Nanobody edits against ABC-three component system middle component 6

The target is ABC-three component system middle component 6 from Flavobacteriaceae, or possibly one domain of it.

Target sequence: MITPTKHQNIVFNPLILGADILFMLRHKELTIEELFQNLKQTKNLDLDIFFDTLTYLWVIESIKIETNKITKTTDVPK

The site is a mostly helical surface of hydrophobic and acidic residues, together with a strand and a loop. The binder is a nanobody (VHH), numbered sequentially along its chain. Every structure and outcome here is a prediction, and none rests on a binding measurement.

Starting nanobody: QVQLQESGGGLVQPGGSLRLSCAASGSIYRYNAMGWYRQTPGNQRELVATILSRGRTIYADSLKGRFTISRENAENTVYLQMNSLKPEDTAIYYCKYEEISLLFGGETYWGQGTQVTVSS

The predicted pose of the binder on its target:
Amino acid sequence: MITPTKHQNIVFNPLILGADILFMLRHKELTIEELFQNLKQTKNLDLDIFFDTLTYLWVIESIKIETNKITKTTDVPK
Amino acid sequence: QVQLQESGGGLVQPGGSLRLSCAASGSIYRYNAMGWYRQTPGNQRELVATILSRGRTIYADSLKGRFTISRENAENTVYLQMNSLKPEDTAIYYCKYEEISLLFGGETYWGQGTQVTVSS
């Protein structure tokens, strides 16, 4: 089965998704649900990839999560 | 709701090896990360290695190549293989469990810590 990937969408790329998350947070705080819903509107978003990416950003401290609110870490301007 | 059991610490000579393990039990959420942080007196805890439930790994730059993190998802257990140990690796090593959910957000759990001492 060489083409099982026709159900996958390139917009689920974790590298691109991580950059999009940080861009959305550049000037504002969002809840986890708000972030997901906004990304879902412009991408065919997989929950597993979304949470994997969000957890990665959290572990490397690019974002902060308090309860369900997400902010971008501002220690290193980019 | 998550309990962490750590093992594998102890005293070892420079150049030696240790393997830490940490098992998580309780209400384990699908989207989580597990790993180790370490702390020396007077300093903040620093990341050693983390592995996400889907297998992505993160290492502190200075430790890559000497330490390897792995994960057994069926048992919710992570292992840290520490090779070529140096006196500066002496620290308390803490297991950390992190999870994120849409309804409850991020939650963090810490183990009690296990001492690793590298000296002759």

In the starting model, the binder's CDR1 loop meets target Asp48 through Arg30 and Tyr31. CDR2 lies along the target helix from Asp48 to Ile60. CDR3 covers the hydrophobic surface around target Phe51 and Trp58 and reaches the backbone of target Thr67.

1. The first mutant has arginine in place of Phe104 in CDR3. Its predicted affinity is higher than that of the starting design, and it becomes the running best. Either side chain only grazes target Thr67, so the contacts do not explain the gain.

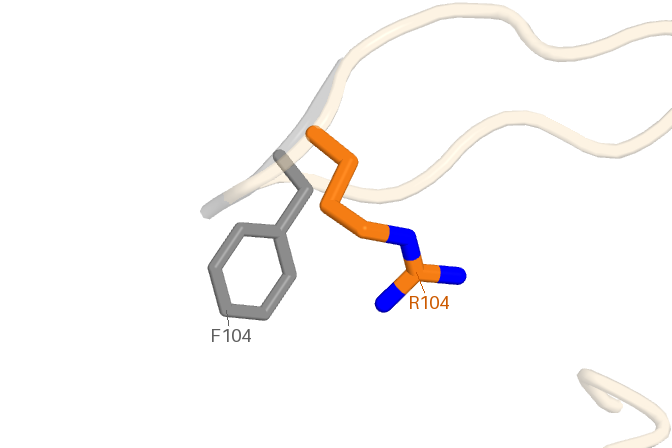
Arginine (orange) in place of Phe104 (gray), with no target residue near enough to appear in the blue used for the target in close-ups. Here and below, any dashes link polar atoms that lie close in one sampled model; some don't hold up in repeat predictions, and the text doesn't count them.

2. With serine in place of Leu52 in CDR2, the binder is predicted to bind more weakly. Leucine rests against target Asp52, Thr55 and Tyr56, whereas serine offers only a hydrogen bond to that aspartate. New packing elsewhere, of binder Leu47 on target Val59 and binder Arg56 on target Asp52, apparently cannot make up for the lost nonpolar surface.

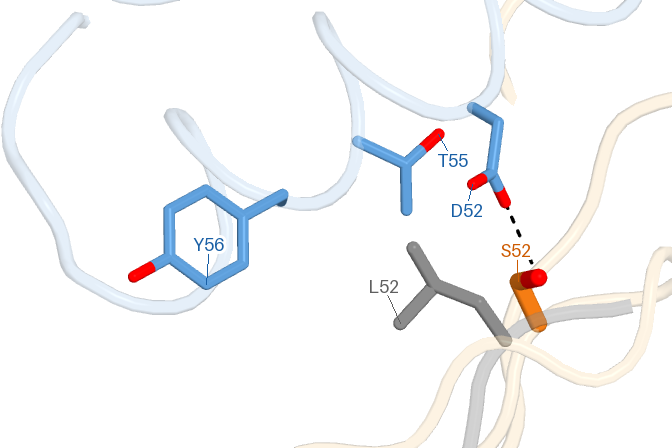
Serine in place of Leu52, beside target Asp52, Thr55 and Tyr56.

3. Aspartate goes in place of Arg56 in CDR2, and predicted affinity is lower. Arginine forms a salt bridge with target Asp52 and lies against target Pro14 and Tyr56. Aspartate gives up these contacts and brings a negative charge near target Asp52, so repulsion probably compounds the lost packing.

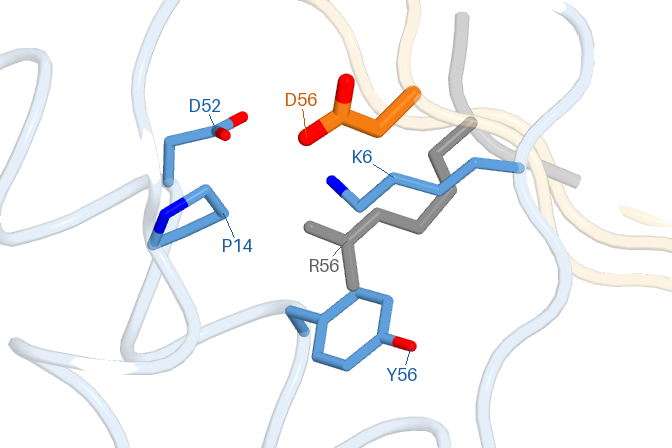
Aspartate in place of Arg56, with target Lys6, Pro14, Asp52 and Tyr56.

4. This mutant has tryptophan in place of Ala33 in CDR1 and tyrosine in place of Arg56 in CDR2. Predicted affinity is far lower, and no reliable bound arrangement emerges. The small alanine sits at the fringe of target Thr55 and Val59, where an indole ring may not fit. Tyrosine also removes the charge that pairs with target Asp52, and this mutant alone cannot separate the two effects.

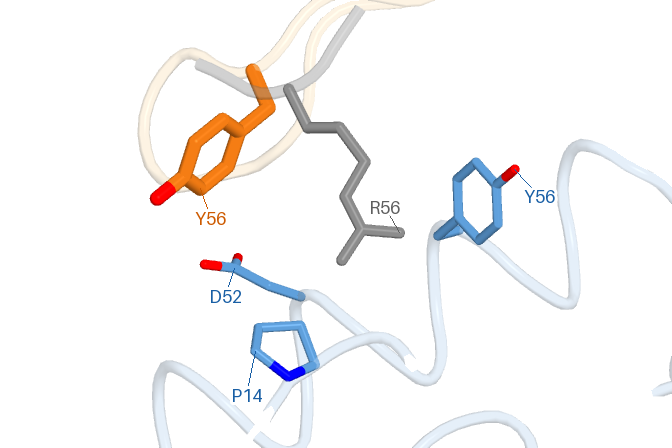
Tyrosine in place of Arg56, with target Pro14, Asp52 and Tyr56.

5. With asparagine in place of Ile100 in CDR3, the nanobody is predicted to bind far more weakly. Isoleucine nestles among target Phe51, Leu54, Thr55, Trp58 and Ile65, while the mutant cannot be placed on the target with confidence. A polar amide is probably costly to bury in so hydrophobic a patch.

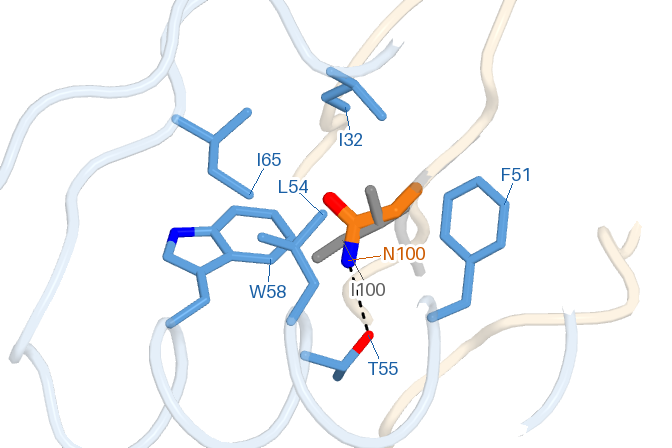
Asparagine in place of Ile100, among target Ile32, Phe51, Leu54, Thr55, Trp58 and Ile65.

6. CDR2 takes glycine in place of Leu52 and serine in place of Arg56. Predicted affinity is much lower, and the binding geometry becomes uncertain. Such small residues seem unable to supply the packing around target Thr55 and Tyr56, and neither can form a salt bridge with target Asp52. Each edit's share of the loss is unknown.

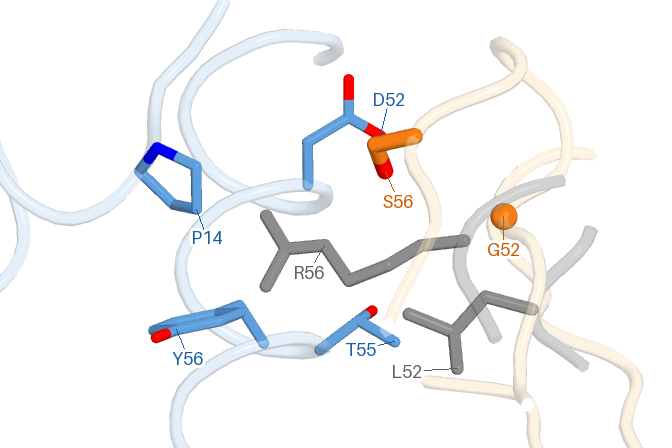
Serine in place of Arg56 and glycine in place of Leu52, with target Pro14, Asp52, Thr55 and Tyr56.

7. The same positions now take glutamate in place of Leu52 and leucine in place of Arg56. This mutant is predicted to bind far more weakly, with no dependable model of the complex. Together the edits add a negative charge and remove a positive one beside target Asp52, which plausibly suits this acidic helix poorly.

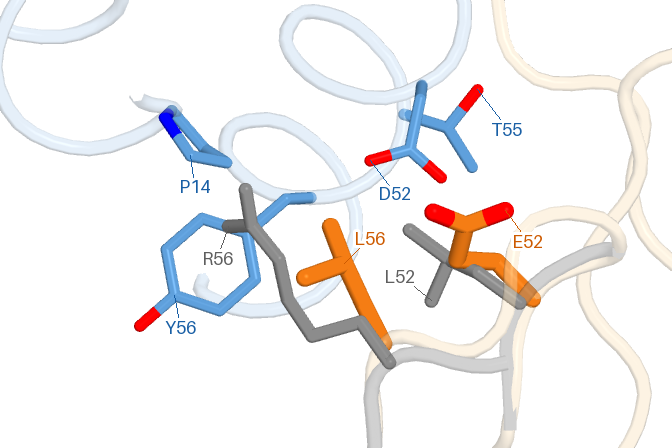
Leucine in place of Arg56 and glutamate in place of Leu52, overlaid on the earlier design's pose, with target Pro14, Asp52, Thr55 and Tyr56.

8. CDR3 receives glutamine in place of Glu98 and methionine in place of Leu102. Predicted affinity is higher, and both edits join Arg104 in the running best. Glutamine keeps the contact with target Trp58 while shedding a charge. The longer methionine retains leucine's contacts with target Ile32, Glu33 and Phe51 and also reaches target Phe36. Either change, or both, could account for the gain.

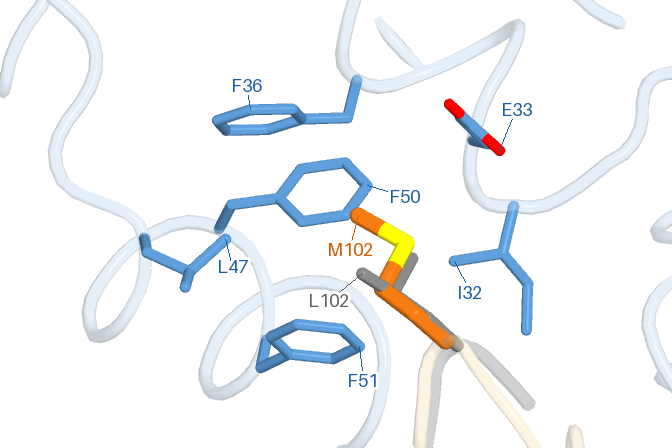
Methionine in place of Leu102, with target Ile32, Glu33, Phe36, Leu47, Phe50 and Phe51.

9. With lysine in place of Arg54 and threonine in place of Ile58, both in CDR2, predicted affinity is lower. Lysine still touches target Asp52 but lacks arginine's salt bridge to target Asp48. Isoleucine fits against target Tyr56, Val59 and Ile60, a patch that the smaller, more polar threonine only skims. An ionic contact and a hydrophobic one go together, so either could be responsible.

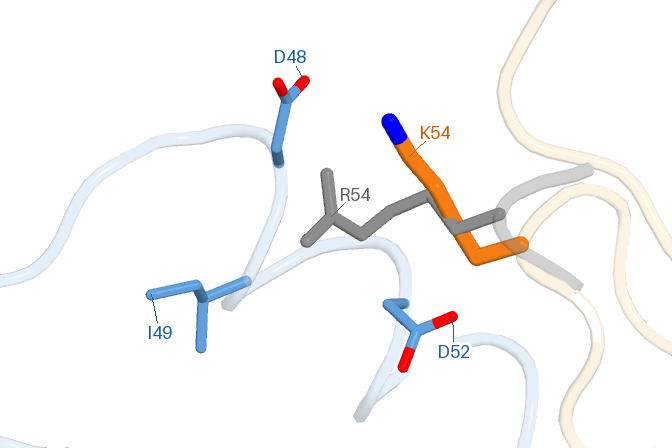
Lysine in place of Arg54, near target Asp48, Ile49 and Asp52.

10. This mutant pairs proline in place of Leu52 in CDR2 with serine in place of Gly106 in CDR3, and is predicted to bind more weakly. Proline makes no lasting contact and binder Arg56 leaves target Tyr56, although binder Arg54 gains a salt bridge to target Asp52. Serine keeps the backbone hydrogen bond to target Thr67, adds one to the backbone of target Ile65, and packs against that residue and target Trp58. The contacts point to CDR2 as the source of the loss, though neither edit is isolated.

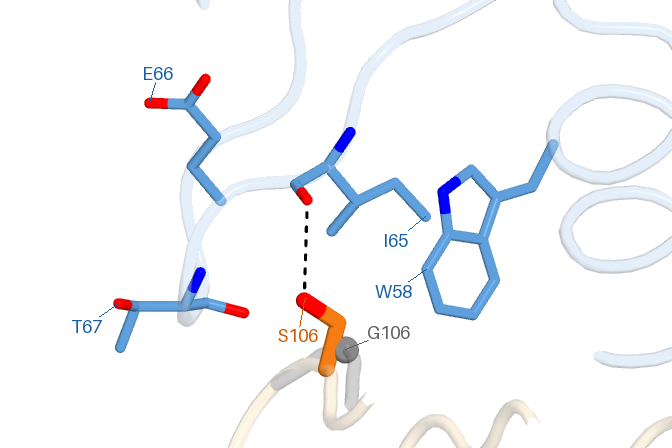
Serine in place of Gly106, with target Trp58, Ile65, Glu66 and Thr67.

11. Glutamate in place of Leu103 in CDR3 leaves predicted affinity about the same, and the running best keeps leucine. Neither residue holds a contact with the target, which probably explains why the new charge is tolerated.

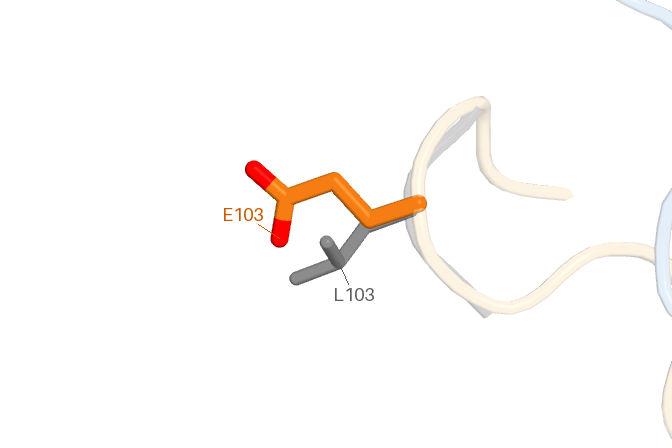
Glutamate in place of Leu103, with no target residue close enough to draw.

12. Glycine goes in place of Arg30 in CDR1, and serine in place of Gly105 in CDR3. Predicted affinity is lower. The arginine's salt bridge to target Asp48 disappears. Where Gly105 only brushes the target, serine hydrogen-bonds to the backbone of target Thr67, but binder Gly106 loses its own backbone bond to that residue. Either loss may matter.

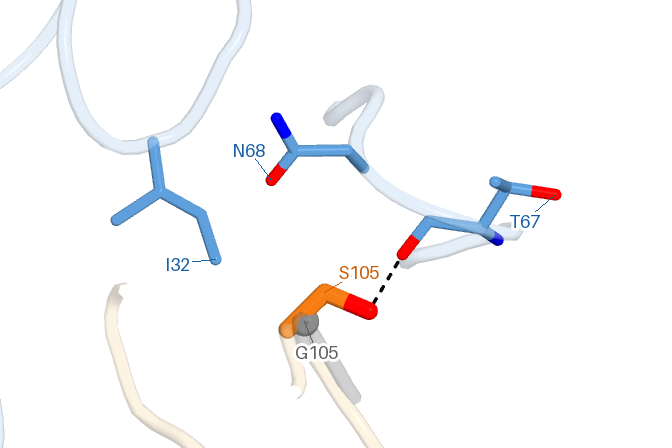
Serine in place of Gly105, with target Ile32, Thr67 and Asn68.

13. With isoleucine in place of Leu52 in CDR2 and asparagine in place of Arg104 in CDR3, predicted affinity is essentially unchanged, and neither edit is kept. Isoleucine preserves the packing on target Thr55 and Tyr56, suggesting that a similar aliphatic side chain can serve here. Asparagine, like arginine, hardly meets target Thr67. Binder Ile100 shifts from target Thr55, Trp58 and Ile65 toward target Ile32, at no evident net cost.

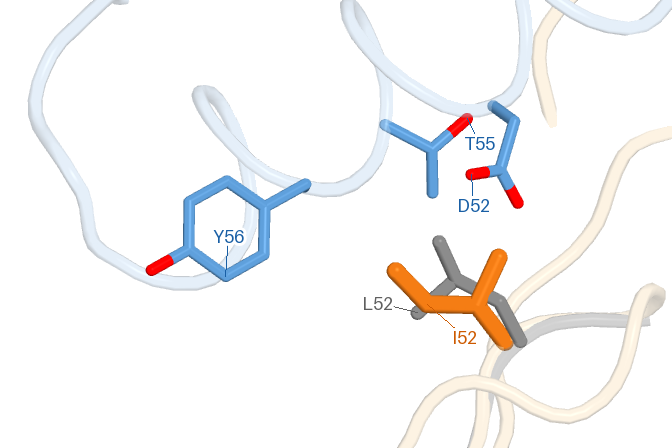
Isoleucine in place of Leu52, beside target Asp52, Thr55 and Tyr56.

14. CDR3 takes glutamine in place of Glu99 and phenylalanine in place of Met102. The mutant is predicted to bind more tightly and becomes the running best. Phenylalanine keeps all of methionine's contacts and adds target Leu47 and Phe50, while binder position 99 stays at the margin of target Trp58. Binder Ile100 again trades target Thr55, Trp58 and Ile65 for Ile32. Better filling of an aromatic pocket is a plausible reason, though removing the glutamate's charge may also contribute.

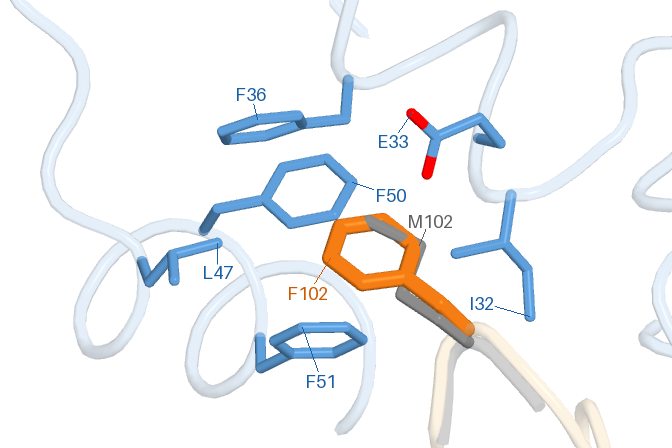
Phenylalanine in place of Met102, among target Ile32, Glu33, Phe36, Leu47, Phe50 and Phe51.

15. Threonine in place of Arg54 in CDR2 makes little difference to predicted affinity, so arginine stays. The salt bridge to target Asp48 goes, while threonine packs against target Asp52 and hydrogen-bonds to it. The bridge therefore looks replaceable, which hints that losing binder Ile58 matters more in mutant 9.

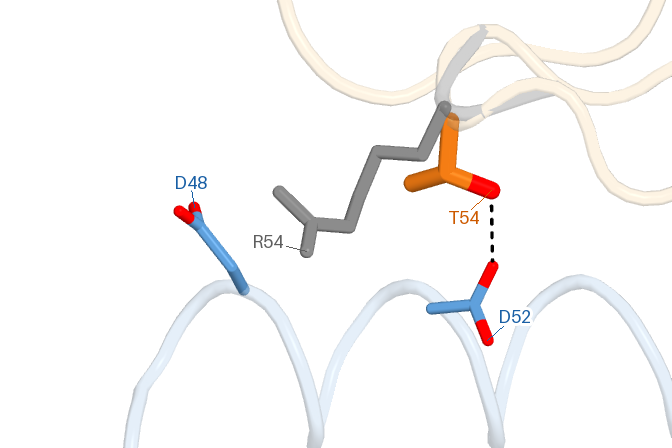
Threonine in place of Arg54, with target Asp48 and Asp52.

16. With methionine in place of Gln98 in CDR3, the binder is predicted to bind about as tightly as before, and glutamine is retained. Both side chains lie against target Trp58. Methionine also reaches target Val59, but this extra nonpolar contact brings no clear benefit.

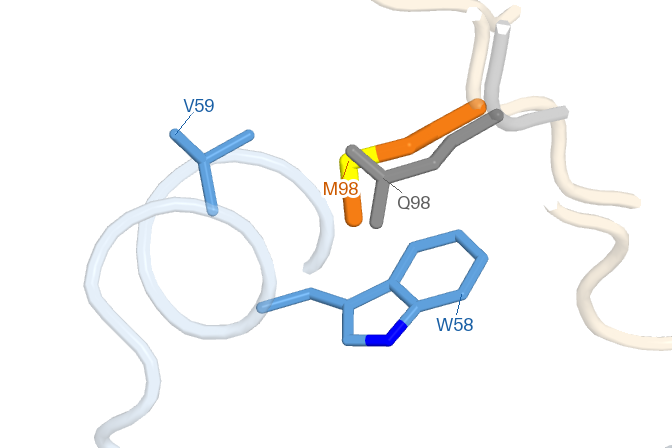
Methionine in place of Gln98, next to target Trp58 and Val59.

17. This mutant has alanine in place of Phe102 and isoleucine in place of Glu107, both in CDR3. Predicted affinity is far lower. Alanine keeps none of the ring's pocket contacts, while binder position 107 only grazes target Trp58 with either residue. Binder Ile100 regains target Thr55, Trp58 and Ile65, evidently without compensating. The emptied pocket is the likelier cause, though the edits are not tested separately.

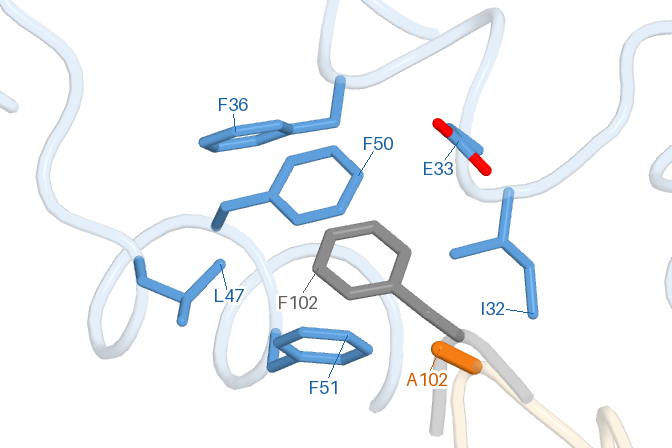
Alanine in place of Phe102, with target Ile32, Glu33, Phe36, Leu47, Phe50 and Phe51.

18. With tyrosine in place of Gly106 in CDR3, the nanobody is predicted to bind far more weakly. The ring lies against target Trp58, Ile65 and Glu66, but the backbone hydrogen bond with target Thr67 is lost. The bulky side chain probably pushes the binder loop away or disfavors a backbone shape that glycine adopts easily.

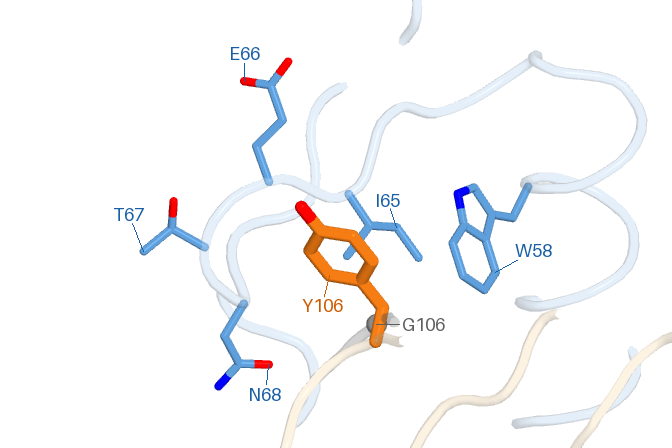
Tyrosine in place of Gly106, with target Trp58, Ile65, Glu66, Thr67 and Asn68.

19. Tyrosine goes in place of both Arg56 in CDR2 and Thr108 in CDR3. Predicted affinity is about level with the running best, and neither edit is kept. Binder Tyr56 lacks the salt bridge to target Asp52 but packs against target Phe12, Pro14 and Tyr56, and binder Arg54 takes up the bridge. Binder position 108 remains marginal to target Trp58. Binder Leu52 loses target Tyr56, and binder Ile100 moves from target Ile32 back to Thr55 and Trp58. These exchanges seem to balance, which casts suspicion on the tryptophan in mutant 4.

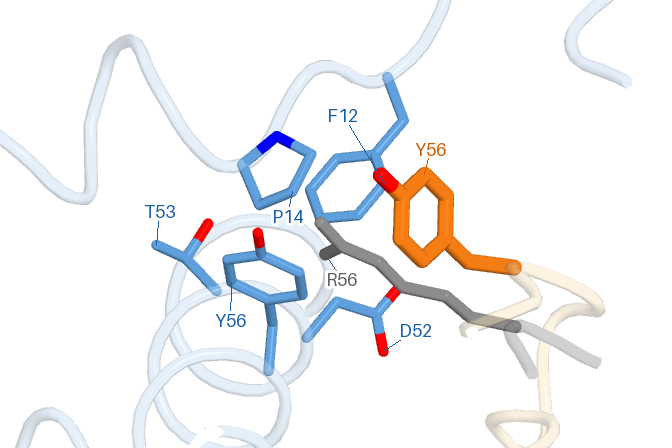
Tyrosine in place of Arg56, with target Phe12, Pro14, Asp52, Thr53 and Tyr56.

The overall best is mutant 14, which differs from the start by glutamine in place of Glu98 and Glu99, phenylalanine in place of Leu102 and arginine in place of Phe104. Its predicted affinity is far higher than that of the starting design, and its interface is modelled with confidence.

Final nanobody: QVQLQESGGGLVQPGGSLRLSCAASGSIYRYNAMGWYRQTPGNQRELVATILSRGRTIYADSLKGRFTISRENAENTVYLQMNSLKPEDTAIYYCKYQQISFLRGGETYWGQGTQVTVSS

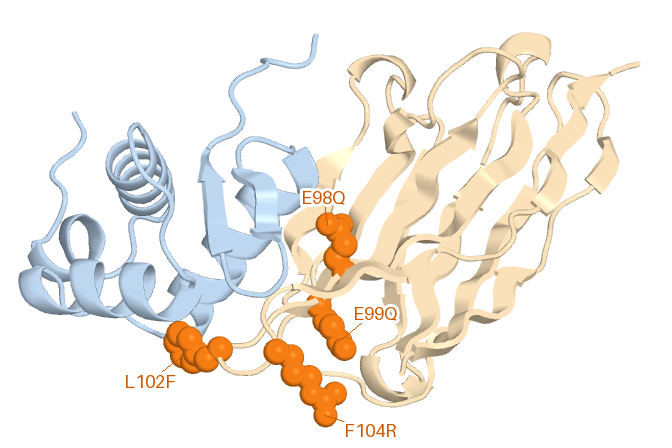
The final complex, with the target pale blue, the binder pale orange and the side chains that differ from the start as orange spheres.

The predictions favor a binder that anchors CDR3 in the target's hydrophobic surface. That means isoleucine at binder position 100, against target Phe51 and Leu54, and a large nonpolar residue at 102, where phenylalanine reaches target Phe36, Leu47 and Phe50. Glycine at binder position 106 suits the backbone hydrogen bond to target Thr67. Position 98 accepts glutamine or methionine against target Trp58. Every retained step also makes CDR3 less negative, although charge is never isolated as the cause and glutamate is tolerated at 103.

Along the target's acidic helix, the predictions favor leucine or isoleucine at binder position 52 and, on less direct evidence, isoleucine at 58 and arginine at 30. Binder position 56 suits a large side chain that reaches target Tyr56, either arginine or apparently tyrosine. Individual salt bridges from binder positions 54 and 56 seem dispensable when other contacts take over.

The changes to avoid in the binder are a polar residue at 100, aspartate at 56, a small or polar residue at 52, a bulky ring at 106 and, judging from paired edits, a small residue at 102 or a large one at 33.